# A minibinder against a bacterial DNA polymerase beta-like region

Target, a bacterial DNA polymerase beta-like protein region: MDKNTVITAIIFFEKCLTDKGINISKIILFGSYANGTPDNESDVDLVIVSNDFDGKNIFERATLTKEAEILTIKKYLIPLDIITFSDKEFESQSINGEIIYDKTKKAA

Starting design, a 64-residue helical minibinder: MSADRRREKEFRRAARRFARRYRLVGSESRFERAIEVIAERLGMSDSDFEEAEKYLFSFVEEMR

Structure prediction before any mutation:
């Protein structure tokens, strides 16, 4: 799958999350697609950052994202490999990837 | 990557793998066993189990 299709799928995924009432701060593409080394079996590695994850464990976060995840997989036929952070958790992270969505850039 | 992020990745991957296999040979008893195996691997509390079950069930139903 080419990277332009992957980016389109990520934008759709963000829209689905927002439609479910989840306030997304950032979505970051990392791993093989971000590094330019994907093969046909590569997962799409995503970091999702939201204050709505604060105070929730990994299973609660999975339940929050499940409908958006399923809709995106069904539409684009791609496996998503998702890692979640609250905004606070993300401040201490150093993720080497490409920012696909950033809430603060919309406010310019 | 923290231990929780590794557990999150493992959980989501296990759910996808199970949903695919369940389509091929699924039954109610196999769904219950798969959830129990995942819960044991990841060390879930009872409330974690309930949330994990919701997630897994959604994948089984929607990926059918």
């Amino acid at each position: 799958m080419d990277k332009n299709t992957v980016i389109t799928a990520i934008i759709f995924f963000e829209k689905c999350l927002t439609d479910k009432g989840i306030n997304i701060s950032k979505i970051i593409l990392f791993g093989s697609y971000a590094n330019g080394t994907p093969d046909n079996e590569s997962d799409v590695d995503l970091v999702i950052v939201s204050n709505d994850f604060d105070g929730k464990n990994i299973f609660e976060r999975a339940t929050l994202t499940k409908e958006a995840e399923i809709l995106t997989i069904k539409k684009y036929l791609i496996p998503l490999d998702i890692i979640t952070f609250s905004d606070k958790e993300f401040e201490s992270q150093s993720i080497n990837g490409e920012i696909i969505y950033d809430k603060t850039k919309k406010a310019a | 990557m923290s231990a929780d992020r590794r557990r999150e990745k493992e959980f989501r991957r296990a759910a996808r793998r199970f949903a695919r296999r369940y389509r091929l040979v699924g039954s109610e008893s196999r769904f219950e066993r798969a959830i129990e195996v995942i819960a044991e691997r990841l060390g879930m509390s009872d409330s974690d189990f309930e949330e994990a079950e919701k997630y897994l069930f959604s994948f089984v139903e929607e990926m059918r």

The site spanned a target helix, running from Ile58 to Lys74, and neighbouring strands bearing Asp45, Asp81, Ile83 and Thr84. The binder's first helix reached across both, while its third followed the target helix. All structures and binding effects here were computed, not measured. Changes are always in the binder, and target residues are identified as such.

## Polar contacts and the helical face

Arg7 to Val, Arg13 to Asn and Ser58 to Pro ranked far worse than the start, with no reliable placement on the target. Arg13 had formed salt bridges with target Asp43 and Asp81, which neutral Asn cannot do. Proline may also have distorted the third helix where Ser58 had hydrogen-bonded to target Lys66.

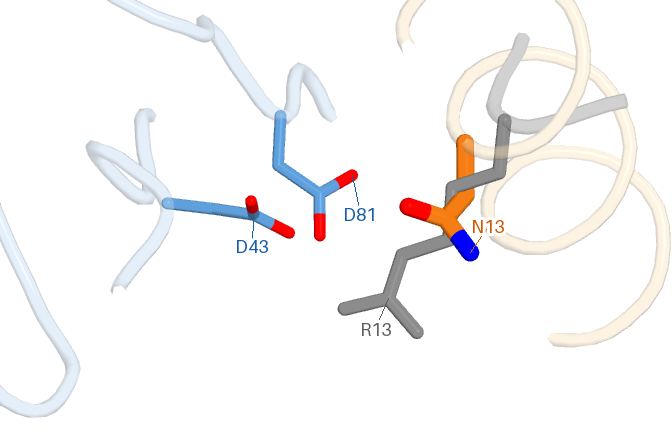
Arg13 to Asn near target Asp43 and Asp81, with the old side chain gray, the new one orange and target residues blue. In every panel, a dashed line is a polar contact in that particular model; the text goes by what most predictions agree on, which may be fewer bonds.

Leu42 to Tyr, Tyr55 to Leu and Met63 to Phe were predicted to diminish binding sharply, leaving the binding mode uncertain. Leu cannot make Tyr55's hydrogen bond to target Glu69. The new rings may have crowded target Phe59 and Ile73, which Leu42 and Met63 had touched.

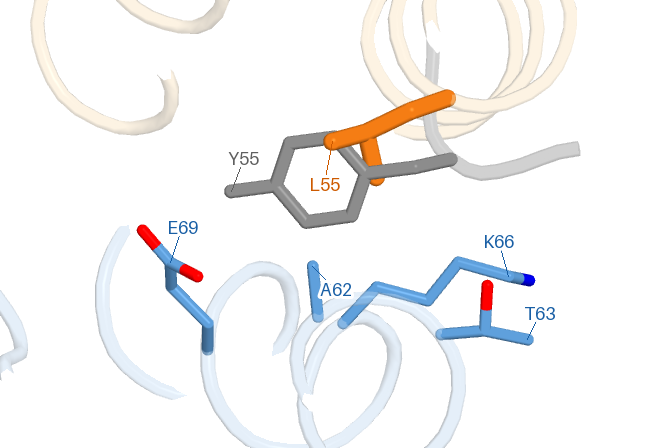
Tyr55 to Leu beside target Ala62, Thr63, Lys66 and Glu69.

Asp4 to Ser, Asp48 to Gln and Glu62 to Lys also ranked far worse, without a dependable docked structure. Glu62 had paired with target Lys74, so reversing its charge plausibly introduced repulsion. Asp48's hydrogen bond to target Asn57 was at risk too.

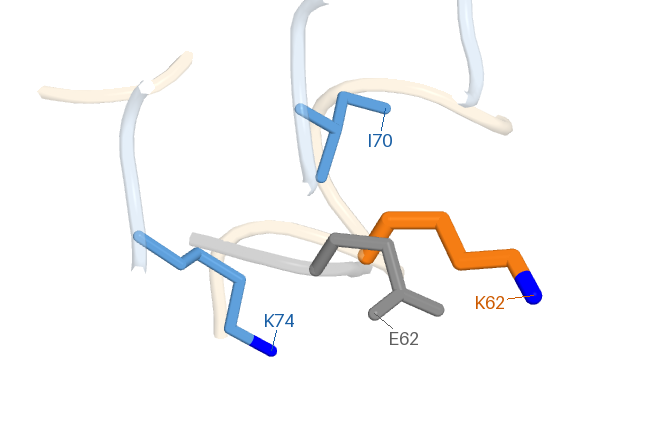
Glu62 to Lys near target Ile70 and Lys74.

Arg5 to Asn, Arg7 to Val and Asp48 to Glu ranked worse. Arg5 had bonded to target Glu89 and the Thr84 backbone, though it sat near the like-charged target Arg61. Arg7 had rested against target Ile58. The modelled complex was too uncertain to assign a cause.

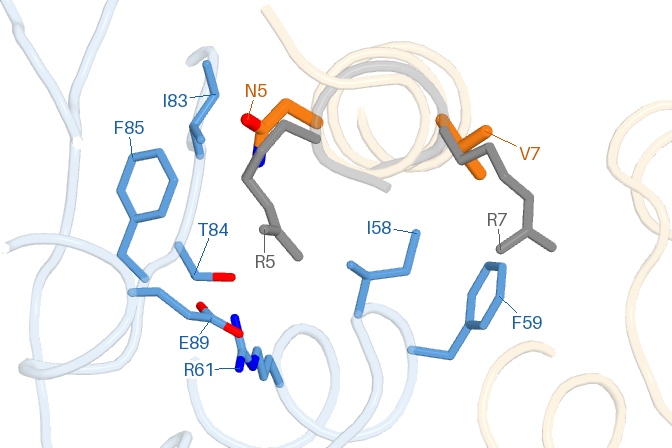
Arg5 to Asn and Arg7 to Val, with target Ile58, Arg61, Thr84 and Glu89 among the residues drawn.

## The hydrophobic patches and the strand edge

Met1 to Phe, Met44 to Phe and Asp48 to Glu were predicted to boost binding, and became the running best. Met1 had touched only target Ile83, whereas the ring also reached target Phe30, Phe85 and Ile95. Phe44 added target Ile58 to its contact with Phe59, and Glu48 gave up the bond to target Asn57. Greater hydrophobic burial probably helped, though no change was isolated.

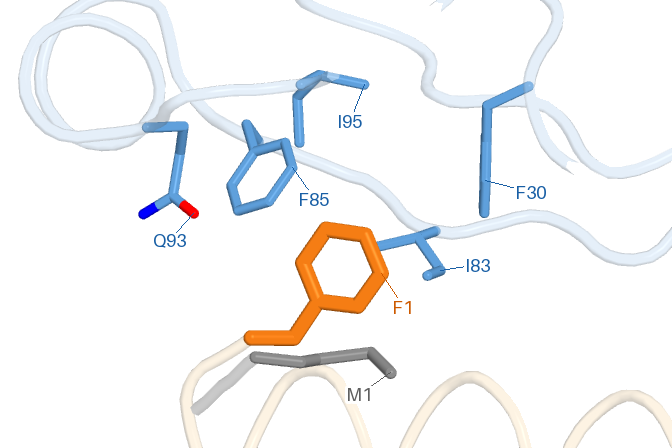
Met1 to Phe among target Phe30, Ile83, Phe85, Gln93 and Ile95.

Glu8 to His, Glu48 to Lys and Phe59 to Leu ranked far worse than this running best, with no trustworthy fit. Glu8 had hydrogen-bonded to both the side chain and backbone of target Thr84, a pairing His would struggle to reproduce. Lys48 also reversed a charge beside target Phe59.

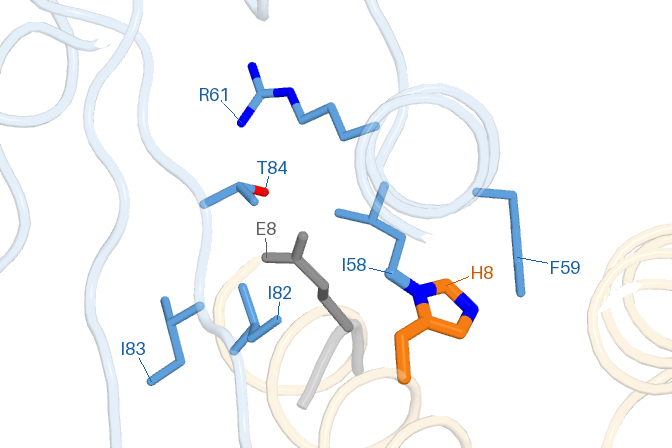
Glu8 to His near target Ile58, Arg61, Ile83 and Thr84.

A steep predicted loss followed Glu8 to Leu, Arg12 to Gly and Glu48 to Tyr, and the docking was unresolved. Leu's side chain cannot hydrogen-bond to target Thr84. Gly removed Arg12's links to target Thr65 and Glu69, and may have loosened the first helix.

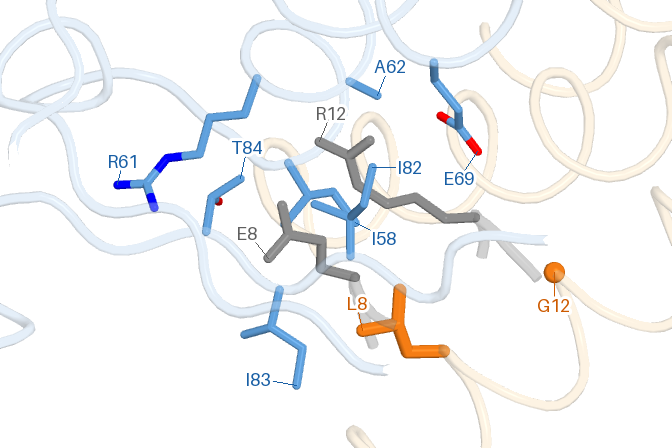
Glu8 to Leu and Arg12 to Gly, laid onto the earlier design's pose, near target Ala62, Glu69 and Thr84.

Glu8 to Ala with Glu51 to Phe ranked far worse. Ala8 still touched target Ile58 but lost target Ile83 and both bonds to Thr84. Phe51 stayed against target Phe59 without the hydrogen bond to Asn57. Nonpolar contact apparently could not replace these polar links.

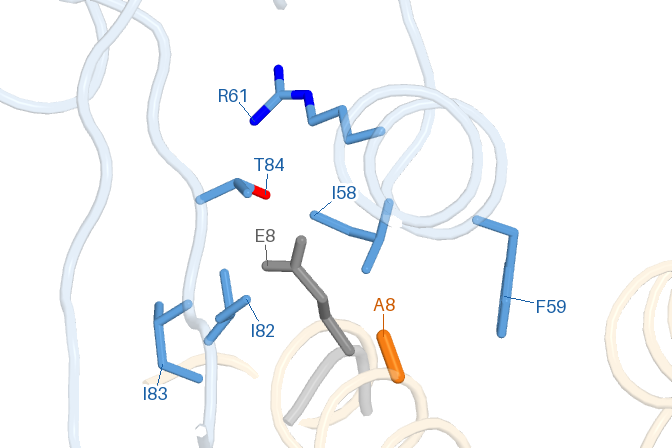
Glu8 to Ala near target Ile58, Ile83 and Thr84.

Asp4 to Ser and Arg7 to His left the ranking essentially unchanged, and were not kept. Both positions only grazed target Ile58 before and after, suggesting they contributed little in this design.

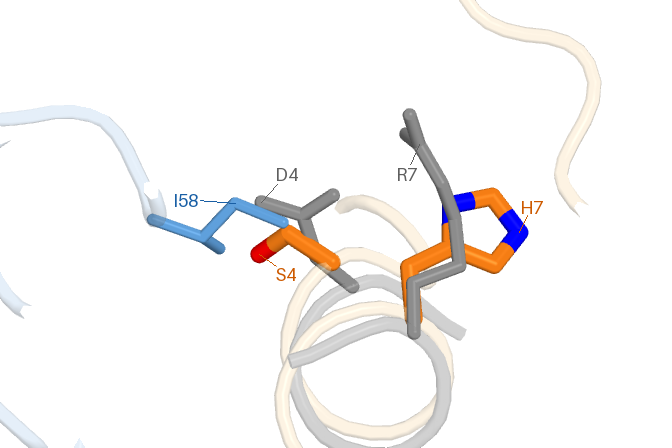
Asp4 to Ser and Arg7 to His beside target Ile58.

Phe1 to Tyr, Lys9 to Arg and Tyr55 to Leu were predicted to diminish binding. Tyr1 lost target Phe30 and Ile95, perhaps because its hydroxyl suited that nonpolar patch poorly. Arg9 preserved the salt bridges to target Asp45 and Asp81, and Leu55 kept its neighbours while adding target Phe59, so contacts offered less reason to blame those two.

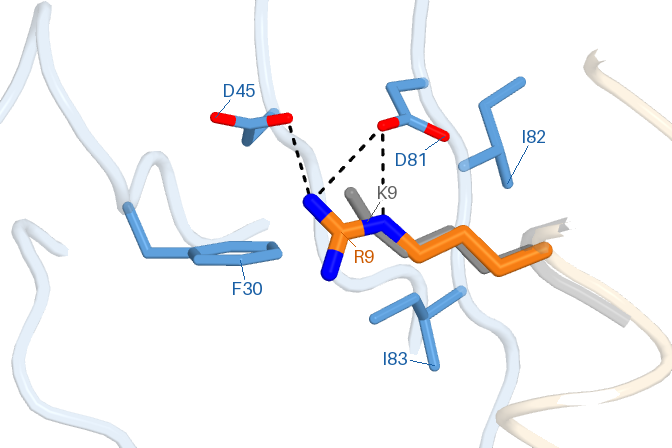
Lys9 to Arg near target Phe30, Asp45, Asp81 and Ile83.

Glu8 to Tyr with Ala52 to Trp ranked far worse and could not be placed reliably. Both added bulk, one where Glu8 had gripped target Thr84 and the other where a small Ala had met target Phe59. Either could have pushed the surfaces apart.

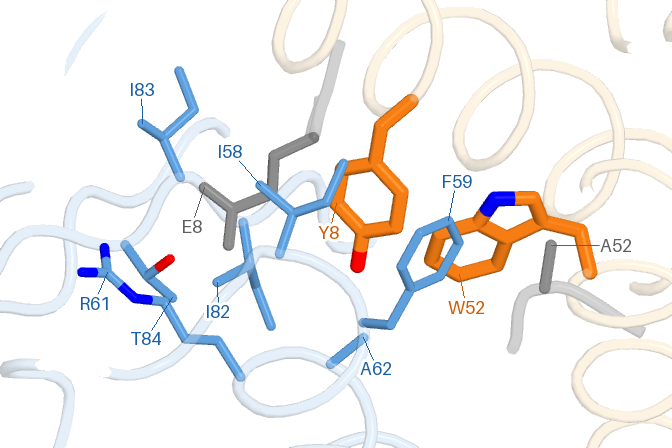
Glu8 to Tyr and Ala52 to Trp near target Ile58, Phe59 and Thr84.

## The acidic patch and the interface rim

Arg5 to Asn with Lys9 to Tyr ranked better and was carried forward. Tyr9 traded Lys9's salt bridges for a hydrogen bond to target Asp45, with its ring against Asp45, Asp81 and Ile83. Asn5 lost the bonds to target Thr84 and Glu89 but removed a positive charge near Arg61, while Arg17 gained a salt bridge to target Asp43. Asn5 had also appeared in a poorer variant, so its own effect remained unclear.

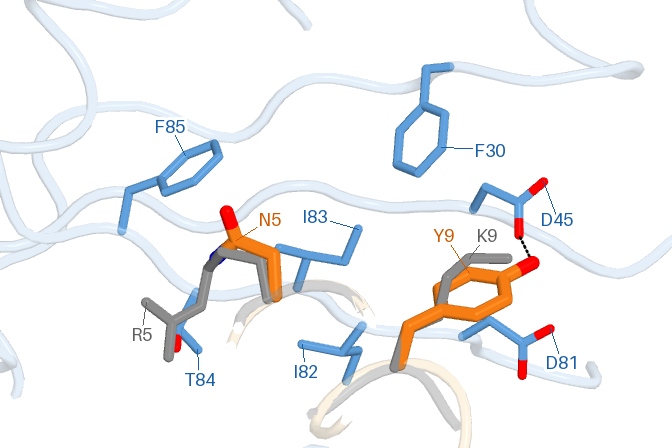
Arg5 to Asn and Lys9 to Tyr near target Asp45, Asp81, Ile83 and Phe85.

Phe44 to Gln and Glu62 to Ala were predicted to diminish binding greatly, leaving no credible arrangement. Gln replaced a ring against target Phe59 with a polar group. Ala could neither pair with target Lys66, as Glu62 now did, nor readily reach target Ile70.

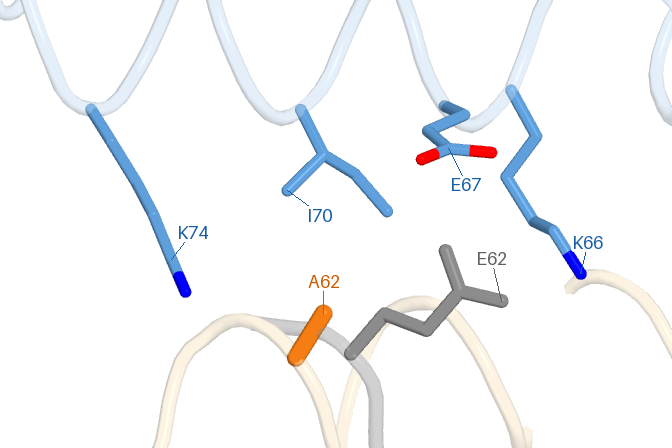
Glu62 to Ala near target Lys66, Glu67, Ile70 and Lys74.

Phe1 to Leu, Phe11 to Met and Glu62 to Met made little predicted difference and were not adopted. Leu1 only skimmed its patch, while Met11 stayed against target Phe59. Met62 lost the salt bridge but lay along target Lys66, Glu67 and Ile70, suggesting that a long neutral chain could serve there. Gains and losses may have cancelled.

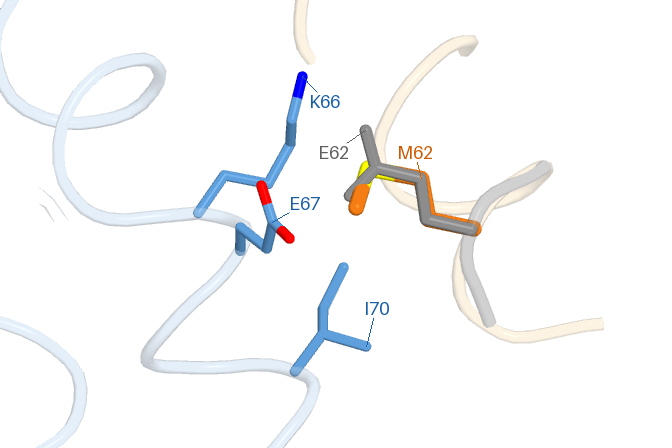
Glu62 to Met beside target Lys66, Glu67 and Ile70.

Asp4 to Tyr with Arg17 to Lys ranked worse. Tyr4 added contact with target Asn57 and a hydrogen bond to the Ile58 backbone. Lys17, however, lost the salt bridge to target Asp43, possibly through its shorter reach. That loss may have mattered even though Arg13 picked up bridges to target Asp43 and Asp81.

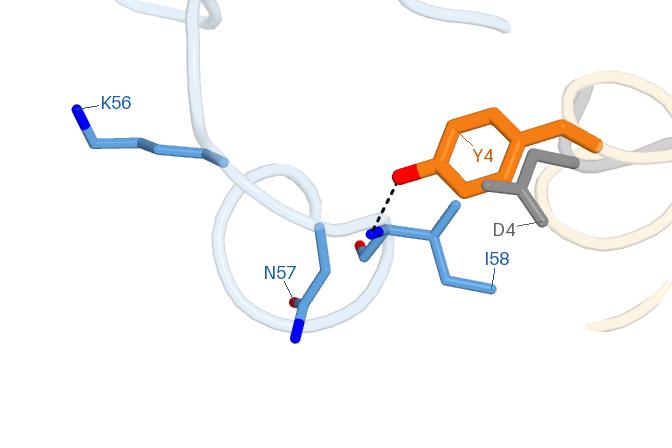
Asp4 to Tyr near target Lys56, Asn57 and Ile58.

Arg13 to Lys, Phe59 to Leu and Arg64 to Gln were predicted to boost binding, giving a new running best. Lys13 formed salt bridges with target Asp43 and Asp81, where Arg13 had merely leaned on Asp81 in the preceding best. Leu59 kept target Lys66 and Ile70 but lost Glu69, and Gln64 lost a backbone hydrogen bond to target Lys74. Better charge pairing was a plausible but unisolated cause.

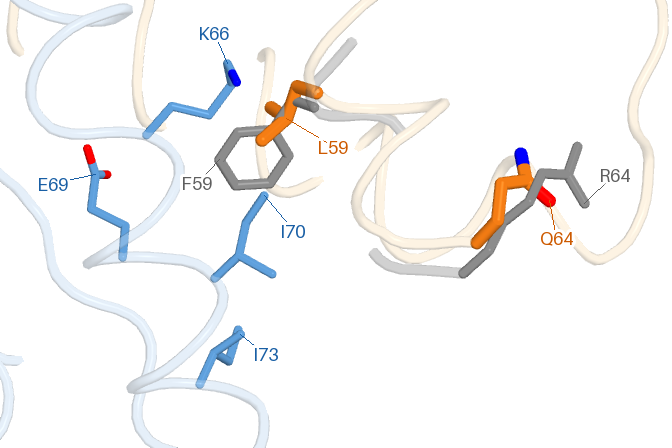
Phe59 to Leu and Arg64 to Gln, with target Lys66, Glu69, Ile70 and Ile73.

## The central contacts and the N-terminal patch

Glu8 to Tyr, Tyr55 to Gln and Leu59 to Glu ranked far worse, with the complex poorly defined. Besides removing the carboxylate that held target Thr84, they put polar groups where Tyr55 and Leu59 had covered target Ala62 and Ile70.

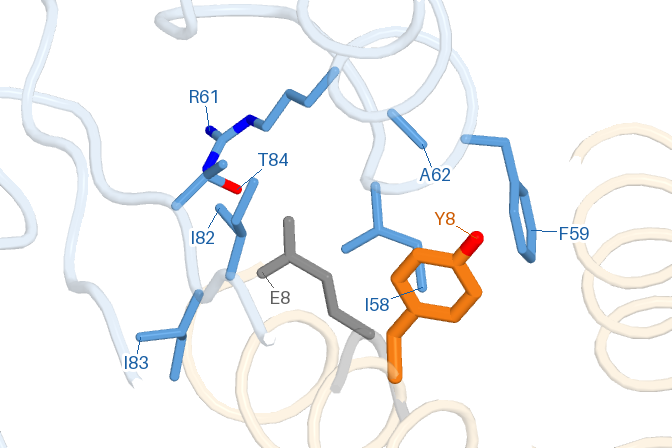
Glu8 to Tyr near target Ile58, Arg61, Ile83 and Thr84.

Predicted binding fell with Phe1 to Met, Phe31 to Ile and Glu51 to Gln. Met1 gained a backbone hydrogen bond to target Gln93 but retained only Ile83 of the hydrophobic patch, a likely cost. Gln51 kept the bond to target Asn57 and removed a like charge near Glu60. Position 31 made no lasting target contact either way.

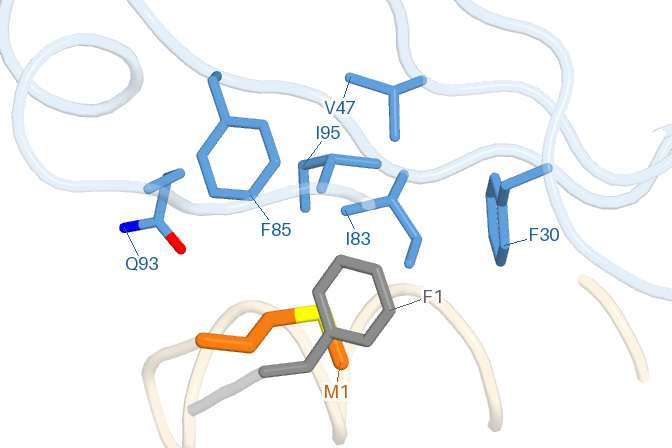
Phe1 to Met among target Phe30, Val47, Ile83, Phe85, Gln93 and Ile95.

Phe1 to Leu, Arg17 to Lys and Arg20 to Tyr ranked worse. Leu1 again scarcely engaged the patch, Lys17 again lost target Asp43, and Tyr20 gave up faint contact with target Ile73 and Pro79. Since Leu1 had been tolerated in other company, Lys17 was the more consistent suspect.

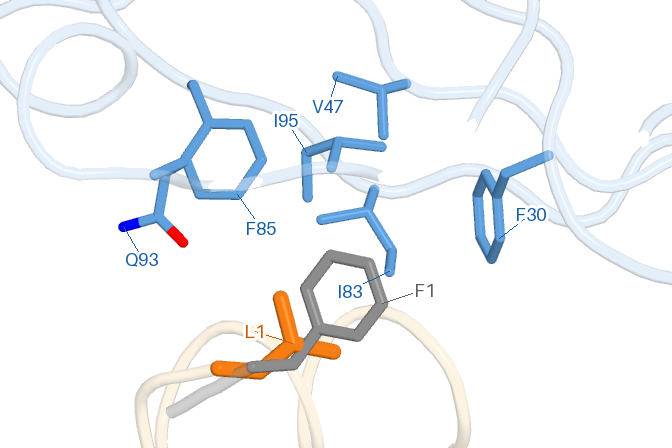
Phe1 to Leu among target Phe30, Val47, Ile83, Phe85, Gln93 and Ile95.

## What the target favors

The best design carried Phe1, Asn5, Tyr9, Lys13, Phe44, Glu48, Leu59 and Gln64. It ranked far better than the start, with a confidently predicted interface.

Its sequence: FSADNRREYEFRKAARRFARRYRLVGSESRFERAIEVIAERLGFSDSEFEEAEKYLFSLVEEMQ

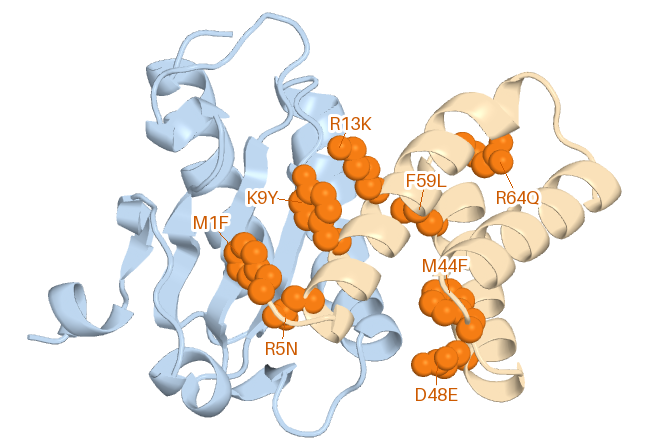
The whole final complex, with the target pale blue, the binder pale orange and side chains that differ from the start as orange spheres.

The predictions favored keeping Glu8 against target Thr84: every variant replacing it ranked far worse, although each carried other changes. Along the same helix they favored Tyr9 over target Asp45 and Asp81, Arg12 reaching target Thr65 and Glu69, and Lys13, Arg16 and Arg17 facing target Asp43 and Asp81.

The modelled hydrophobic contacts suited Phe1, which covered the patch around target Ile83 and Phe85 more fully than Met, Leu or Tyr. They also suited Phe44 and a Phe or Met at position 11 against target Phe59, with Tyr55 and Leu59 along the target helix. Position 51 offered a hydrogen bond to target Asn57, and position 62 accepted Glu or Met beside target Lys66.

Changes to avoid, judging only from predictions on combined changes, were Lys at 17, Lys or Ala at 62, polar side chains at 44 or 59, a bulky ring at 52, and Pro or Gly within the contacting helices.